# Designing an antibody against a DUF4375 protein

The target is a DUF4375 domain-containing protein from Flavobacteriaceae.

Target sequence: MENLISKALKKEQNAIIEITKFPDGGAAGYYDLGYILTQIIYRIGENDFYKILKEIPKSERNGFEELIAVGLEYGDNDYNGEMDNKRIETEFPKLFEILNK

Starting antibody Fv, numbered sequentially along each chain: VH: QVQLKESGPGLVAPSQSLSITCTVSGFSLTSYGVNWIRQPPGKGLEWLGMILASGITIYNSALKSRLSITKDNSKSQVFLKMNSLQTDDTARYYCARGGPTRKARNGFAYWGQGTLVTVSA VL: DIQMTQTTSSLSASLGDRVTISCRASHDVSKSLNWYQQKPDGTLKLLIYYGNNLYSGVPSRFSGSGSGTDYSLTISNLEQEDVATYFCQQSYSRTRTFGGGTKLEIK

Predicted complex (target, then binder):
Amino acid sequence: MENLISKALKKEQNAIIEITKFPDGGAAGYYDLGYILTQIIYRIGENDFYKILKEIPKSERNGFEELIAVGLEYGDNDYNGEMDNKRIETEFPKLFEILNK
Amino acid sequence: QVQLKESGPGLVAPSQSLSITCTVSGFSLTSYGVNWIRQPPGKGLEWLGMILASGITIYNSALKSRLSITKDNSKSQVFLKMNSLQTDDTARYYCARGGPTRKARNGFAYWGQGTLVTVSA
Amino acid sequence: DIQMTQTTSSLSASLGDRVTISCRASHDVSKSLNWYQQKPDGTLKLLIYYGNNLYSGVPSRFSGSGSGTDYSLTISNLEQEDVATYFCQQSYSRTRTFGGGTKLEIK
Repeated sequence: MENLISKALKKEQNAIIEITKFPDGGAAGYYDLGYILTQIIYRIGENDFYKILKEIPKSERNGFEELIAVGLEYGDNDYNGEMDNKRIETEFPKLFEILNK
Repeated sequence: QVQLKESGPGLVAPSQSLSITCTVSGFSLTSYGVNWIRQPPGKGLEWLGMILASGITIYNSALKSRLSITKDNSKSQVFLKMNSLQTDDTARYYCARGGPTRKARNGFAYWGQGTLVTVSA
Repeated sequence: DIQMTQTTSSLSASLGDRVTISCRASHDVSKSLNWYQQKPDGTLKLLIYYGNNLYSGVPSRFSGSGSGTDYSLTISNLEQEDVATYFCQQSYSRTRTFGGGTKLEIK
């Protein structure tokens, strides 16, 4: 998992796709995986993540919207110890648009 | 404080549909998701599905073709619908909420009393 | 889906005993595992969340341990009020699954 996160922070497309594929024996559960994905999006920025997502074939984009949504709802991206309870439509409107095309 | 209460039909004929309402208080459905769990008499617990605060639904894989979970945030109500009932759907049906912190939210910290549904001709 | 197995369906122990209830997952659940108590009247309570965290209001004689696929609930200094059925449940996957339960009785 650490190697995938490091590659995703360097904007490597295959690492981002692989993070969405719930790995066997991984270090993070599904909801924690959503949190990791939103951390990556906040760190590299929505615009750069959008560019990567546009180059991913539409058939490989399944599961991104749900993972981002659970990460924004259940994660702690501002490090205050509470659930973020945010929505993809307001936090990442460009990602929401492309994932719902 | 945090409370959940199920209200269901009691007795249902086979092949009919089940509708159960979970009424919540002490928290907002825009802040917490709600889970549905059932327990047949004398048997174990089976998770049926959940509706997240966002409205996303996730279902038990074996039952998803027969299940629908919806909610009305303004009425503080969550609805479970299950189609094509059989006698082995006889169970006590519970709604439950996760804990208040990130680590505890994936545990079912608050439970309703459950409502018995009997599927019989 | 992830199967959760509690091999021991029932168990008898004496007051004051230390008992251990086992739970095995079909896949690594990375401590995303919870324990519940169901009293004979049907009342359910969360005891342990995320592998080893004691939930608020739960007596300290309860503890959780384990990692990967193998988890345990330990009750030290067993009391009469601990007569109940105990369930493990994983929250690692997208879906949730429970173990079959272990019924604890005092002999």

Every structure and every change in binding described here comes from computation, not from measurement.

## Around CDR-H2 and CDR-L3

Q: What does VH L52Y/A53R, a pair of larger side chains in CDR-H2, do to the starting design?

A: Predicted affinity falls sharply. In the parent, VH L52 rests against target V70, E73 and Y74, and the backbone of VH A53 hydrogen-bonds to target E73. The mutant cannot be placed reliably on the target. Crowding is a plausible cause, but neither mutation can be singled out.

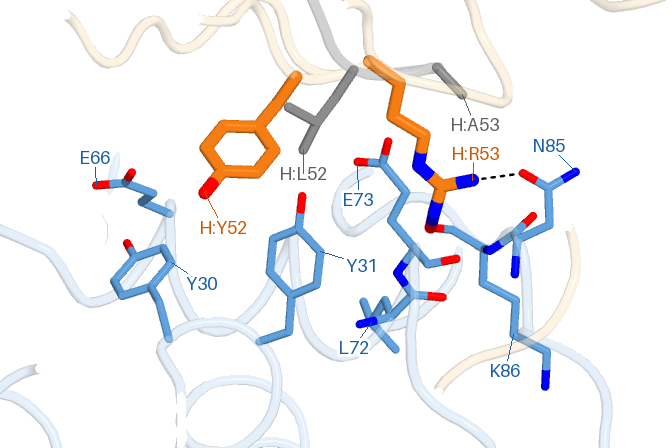
VH L52Y/A53R near target Y31, E66 and E73, with old side chains gray, new ones orange and target residues blue. In every panel, a dashed line is a polar contact in that particular model; only those that persist from model to model count as bonds in the text.

Q: How does VL R94Y, in CDR-L3, fare?

A: It is expected to reduce affinity greatly. VL R94 lies against target Y30, makes a backbone hydrogen bond to target Y31 and forms a salt bridge with target E66. Tyrosine lacks the positive charge for that bridge, which may be why no dependable binding mode emerges.

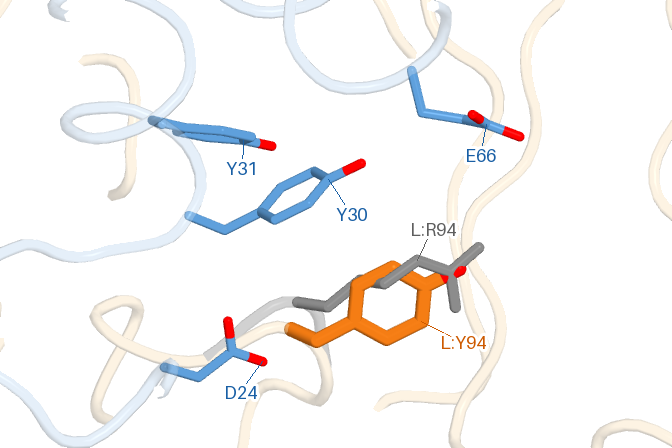
VL R94Y with target D24, Y30, Y31 and E66.

Q: What if VH S31H, in CDR-H1, is combined with VL R94F?

A: Predicted binding is much reduced, and the pose is uncertain. VH S31 only grazes target M83 and N85, so suspicion falls on the lost charge at VL 94, although the two mutations are not separated.

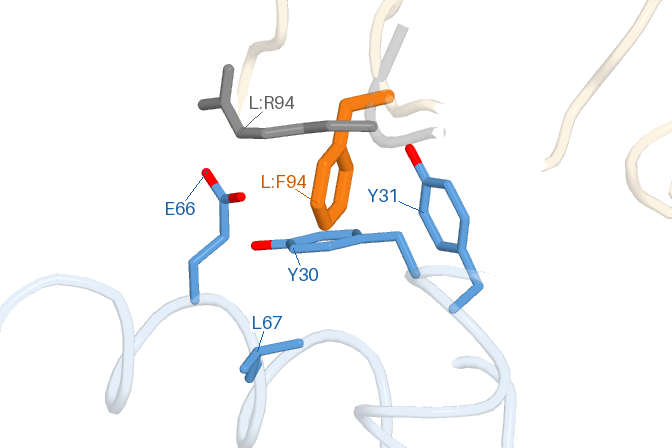
VL R94F laid onto the parent's pose, beside target Y30, Y31, E66 and L67.

Q: What happens with VH L52R alone?

A: Predicted affinity drops steeply, leaving no trustworthy pose. Target E73 might seem to invite an arginine, but the leucine also touches target V70 and Y74. This patch probably prefers a compact, nonpolar partner.

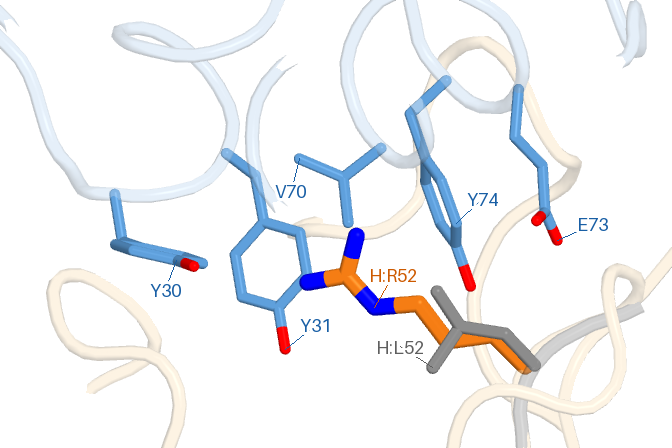
VH L52R laid onto the parent's pose, near target V70, E73 and Y74.

Q: And VH Y32I/VL R94F, which alters CDR-H1 and CDR-L3?

A: This pair is expected to reduce affinity severely. It removes both the ring that sits against target M83 and the charge that pairs with target E66. The resulting complex is uncertain, and the isoleucine's own effect is unknown.

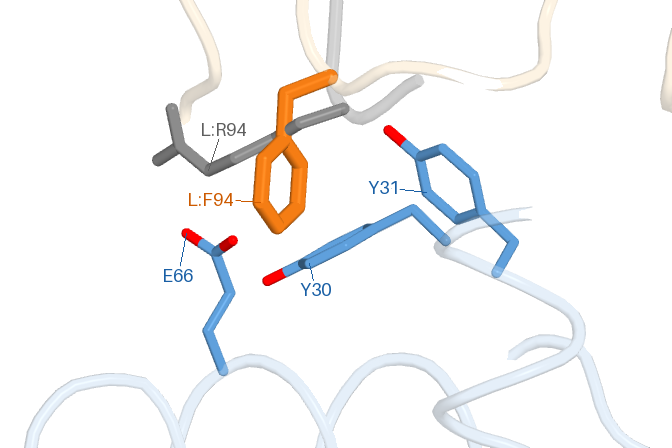
VL R94F superimposed on the parent's pose, with target Y30, Y31 and E66.

## From CDR-L1 to the VH loops

Q: What does VL S30F do in CDR-L1?

A: Predicted binding is essentially unchanged, so the parent stays. The serine has no stable contact, whereas phenylalanine reaches target G26 and A27. Elsewhere, VH M50 meets target Y31, and VL Y92 trades a hydrogen bond to the backbone of target A28 for one to that of target D24. Extra contact need not raise predicted affinity.

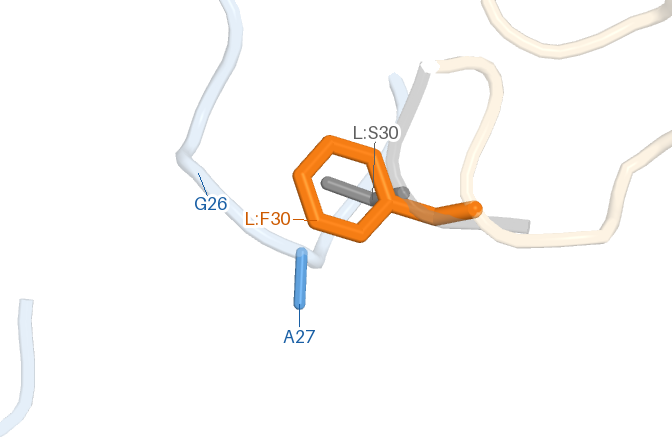
VL S30F beside target G26 and A27.

Q: How about VL D28Q/R94W, spanning CDR-L1 and CDR-L3?

A: Predicted affinity falls a long way, with no reliable placement. VL D28 hardly reaches target G25 in the parent, making VL 94 the likelier cause. Every mutant with an aromatic residue there fares badly, suggesting that a ring cannot replace the salt bridge to target E66.

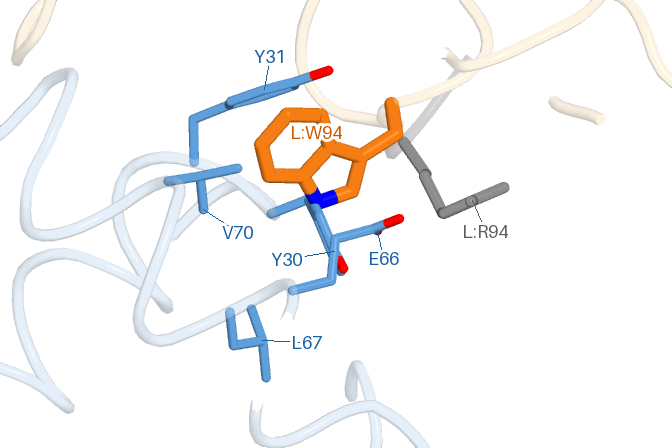
VL R94W laid onto the parent's pose, among target Y30, Y31, E66 and V70.

Q: What follows from VH S54W in CDR-H2?

A: Predicted binding is reduced. The serine hydrogen-bonds to target E73 through both backbone and side chain, and nestles against target R87. Tryptophan lacks the hydroxyl and may be too bulky, though the mutant's pose is too doubtful to show this.

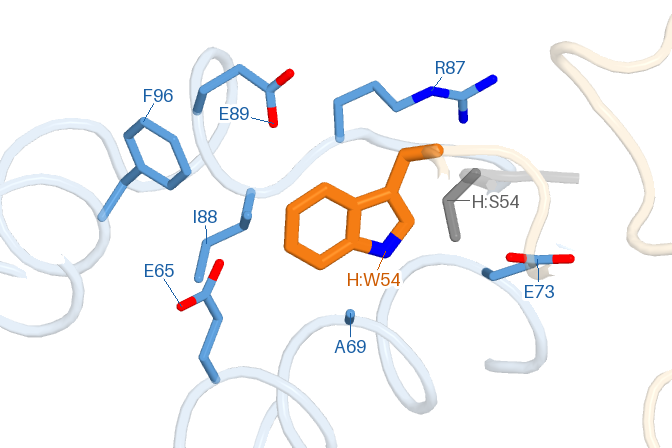
VH S54W with target A69, E73, R87 and I88.

Q: What is the effect of VH A53D, one position earlier?

A: A large fall in predicted affinity follows, and no convincing complex forms in the model. The alanine's backbone bonds to target E73, so aspartate probably brings like charges together. Together with the L52Y/A53R mutant, this suggests keeping the position small and neutral.

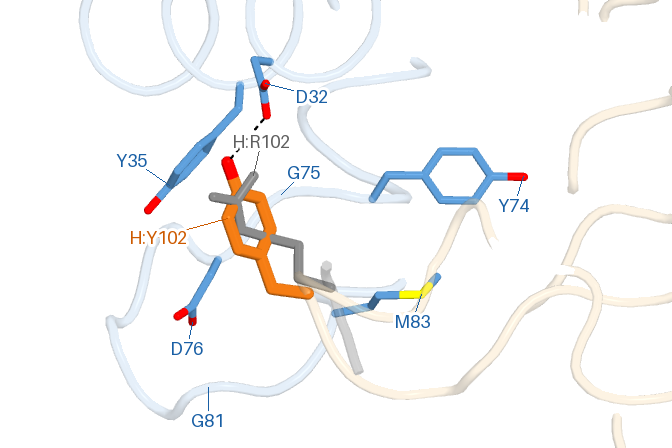
VH A53D near target E73, N85 and R87.

Q: What does VH R102Y do in CDR-H3?

A: Predicted affinity holds about level, and the mutation is not kept. Arginine touches target Y74 and G75. Tyrosine retains these contacts, adds target Y35 and D76, hydrogen-bonds to target D32 and pairs backbones with target G81. VH R105 also gains a salt bridge to target D32. The contacts do not explain why this brings no benefit.

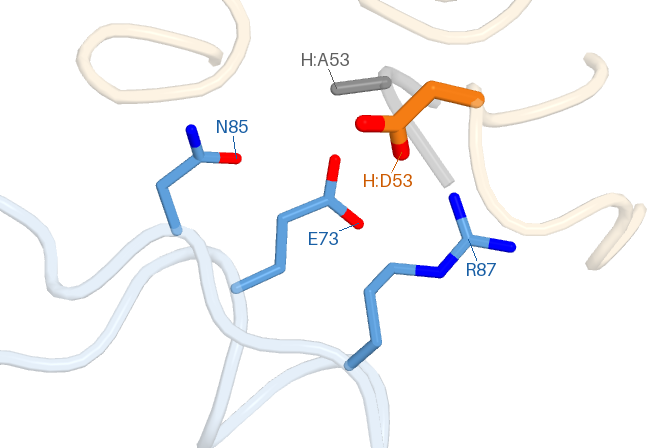
VH R102Y among target D32, Y35, Y74, D76 and G81.

## CDR-L3 and the VH side of the interface

Q: How does VH S54T/VL Y92L, in CDR-H2 and CDR-L3, compare with the parent?

A: It is expected to reduce affinity. VH T54 still touches target R87 but loses the hydrogen bonds to target E73. VL L92 lies against target G25 and G29 and keeps the backbone pairing with target Y30, but loses tyrosine's hydrogen bonds to the backbone of target G26 and A28. Either loss could be responsible.

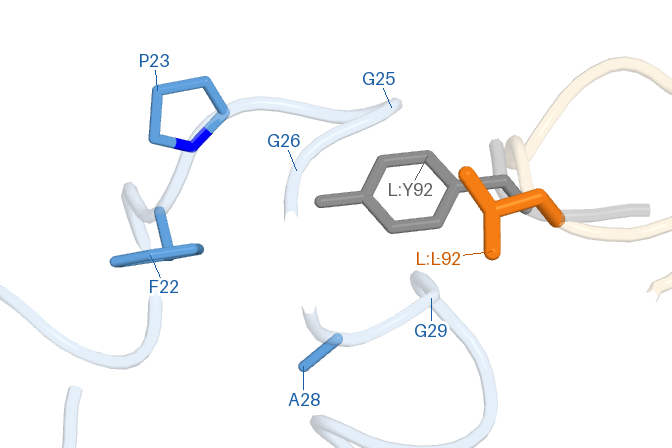
VL Y92L beside target G25, G26, A28 and G29.

Q: What about VL R96L, further along CDR-L3?

A: Predicted affinity rises, and this mutant becomes the parent. Arginine leans on target Y31; leucine only brushes it, while VH M50 now settles against that residue. The same methionine contact accompanies VL S30F without benefit, so the gain may owe more to removing a charge from beside the aromatic ring.

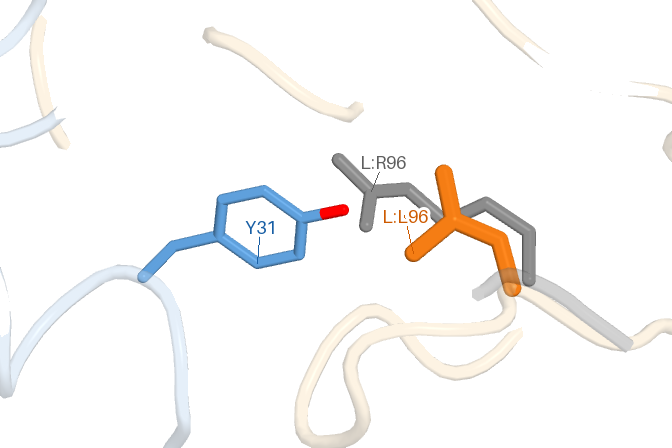
VL R96L next to target Y31.

Q: With VL L96 in place, what does VH R102P do?

A: Predicted binding is improved, and proline is carried forward. In this parent, the arginine forms a salt bridge with target D32 and touches target Y35 and G75. Proline meets target E82 and M83 instead, and VL Y92 loses a contact with target G25. Proline may stiffen CDR-H3 in a suitable shape, outweighing the lost bridge.

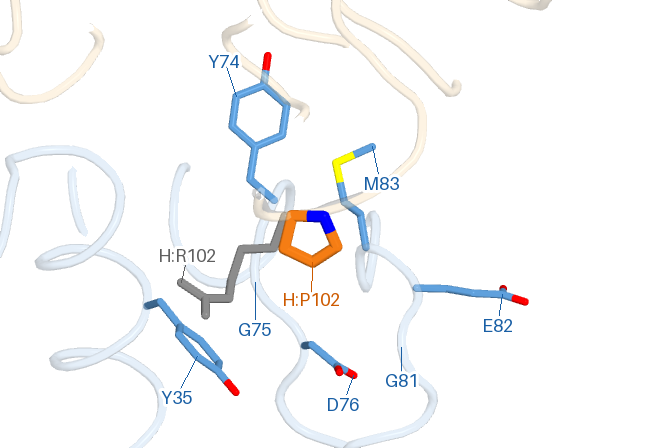
VH R102P with target Y35, G75, E82 and M83.

Q: What comes of adding VH Y32M/VL Y92H?

A: The pair is expected to enhance affinity, and both mutations join the parent. Methionine keeps tyrosine's contact with target M83. Histidine preserves the hydrogen bond to the backbone of target G26, the contact with target G29 and the backbone pairing with target Y30, while leaving target A28 for G25. This mutant alone cannot apportion the credit.

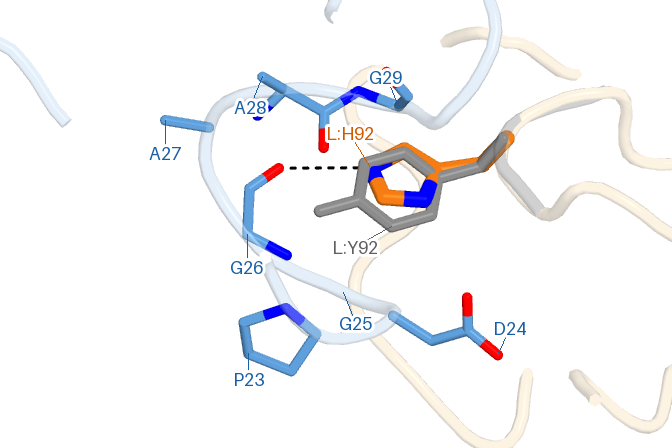
VL Y92H along the target stretch from P23 to G29.

Q: What happens when VL H92Y restores the tyrosine while VH M32 remains?

A: Predicted affinity falls, so histidine stays. Tyrosine regains its packing and hydrogen bond at target A28 but gives up target G25. This isolates a benefit of histidine in this parent, perhaps because a smaller polar ring fits the glycine-rich loop more comfortably.

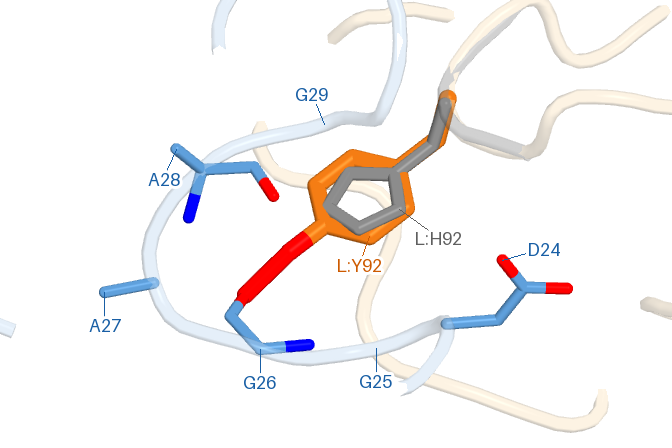
VL H92Y beside target G25, G26, A28 and G29.

Q: What does VH I56Y do in CDR-H2?

A: Predicted binding is about the same, and the parent is retained. Isoleucine touches target A69 here. Tyrosine does too, and adds packing and a hydrogen bond with target E65. That bond may merely replace one made to water.

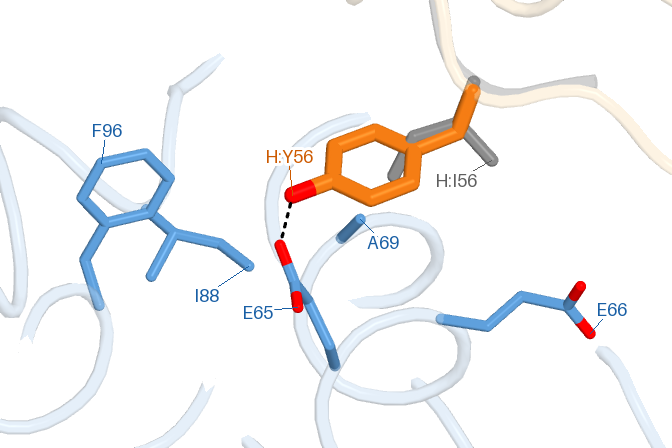
VH I56Y near target E65, E66 and A69.

## The interface as a whole

The best design carries VH Y32M/R102P and VL Y92H/R96L. Its predicted affinity is far above that of the start, and its interface is modelled with confidence.

Final sequence: VH: QVQLKESGPGLVAPSQSLSITCTVSGFSLTSMGVNWIRQPPGKGLEWLGMILASGITIYNSALKSRLSITKDNSKSQVFLKMNSLQTDDTARYYCARGGPTPKARNGFAYWGQGTLVTVSA VL: DIQMTQTTSSLSASLGDRVTISCRASHDVSKSLNWYQQKPDGTLKLLIYYGNNLYSGVPSRFSGSGSGTDYSLTISNLEQEDVATYFCQQSHSRTLTFGGGTKLEIK

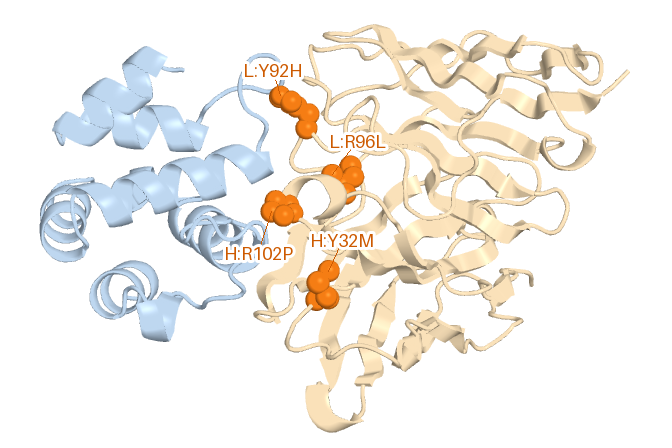
The final complex, with the target pale blue, the binder pale orange and side chains that differ from the start as orange spheres.

In VL, the predictions favor arginine at 94 to pair with target E66, histidine at 92 to hydrogen-bond with the target's glycine-rich loop, and nonpolar leucine at 96 beside target Y31.

In VH, they favor leucine at 52 against target E73 and Y74, with small alanine at 53 and serine at 54 holding the hydrogen bonds to target E73. Proline suits 102, beside target E82 and M83. Methionine at 32 also fits against target M83, though its separate value is untested, and R105 forms a salt bridge with target D32.

The predictions argue against aromatic residues at VL 94 and against added bulk or charge at VH 52 to 54. Aromatic rings at VL 30, VH 56 and VH 102 add contacts but leave predicted binding essentially unchanged.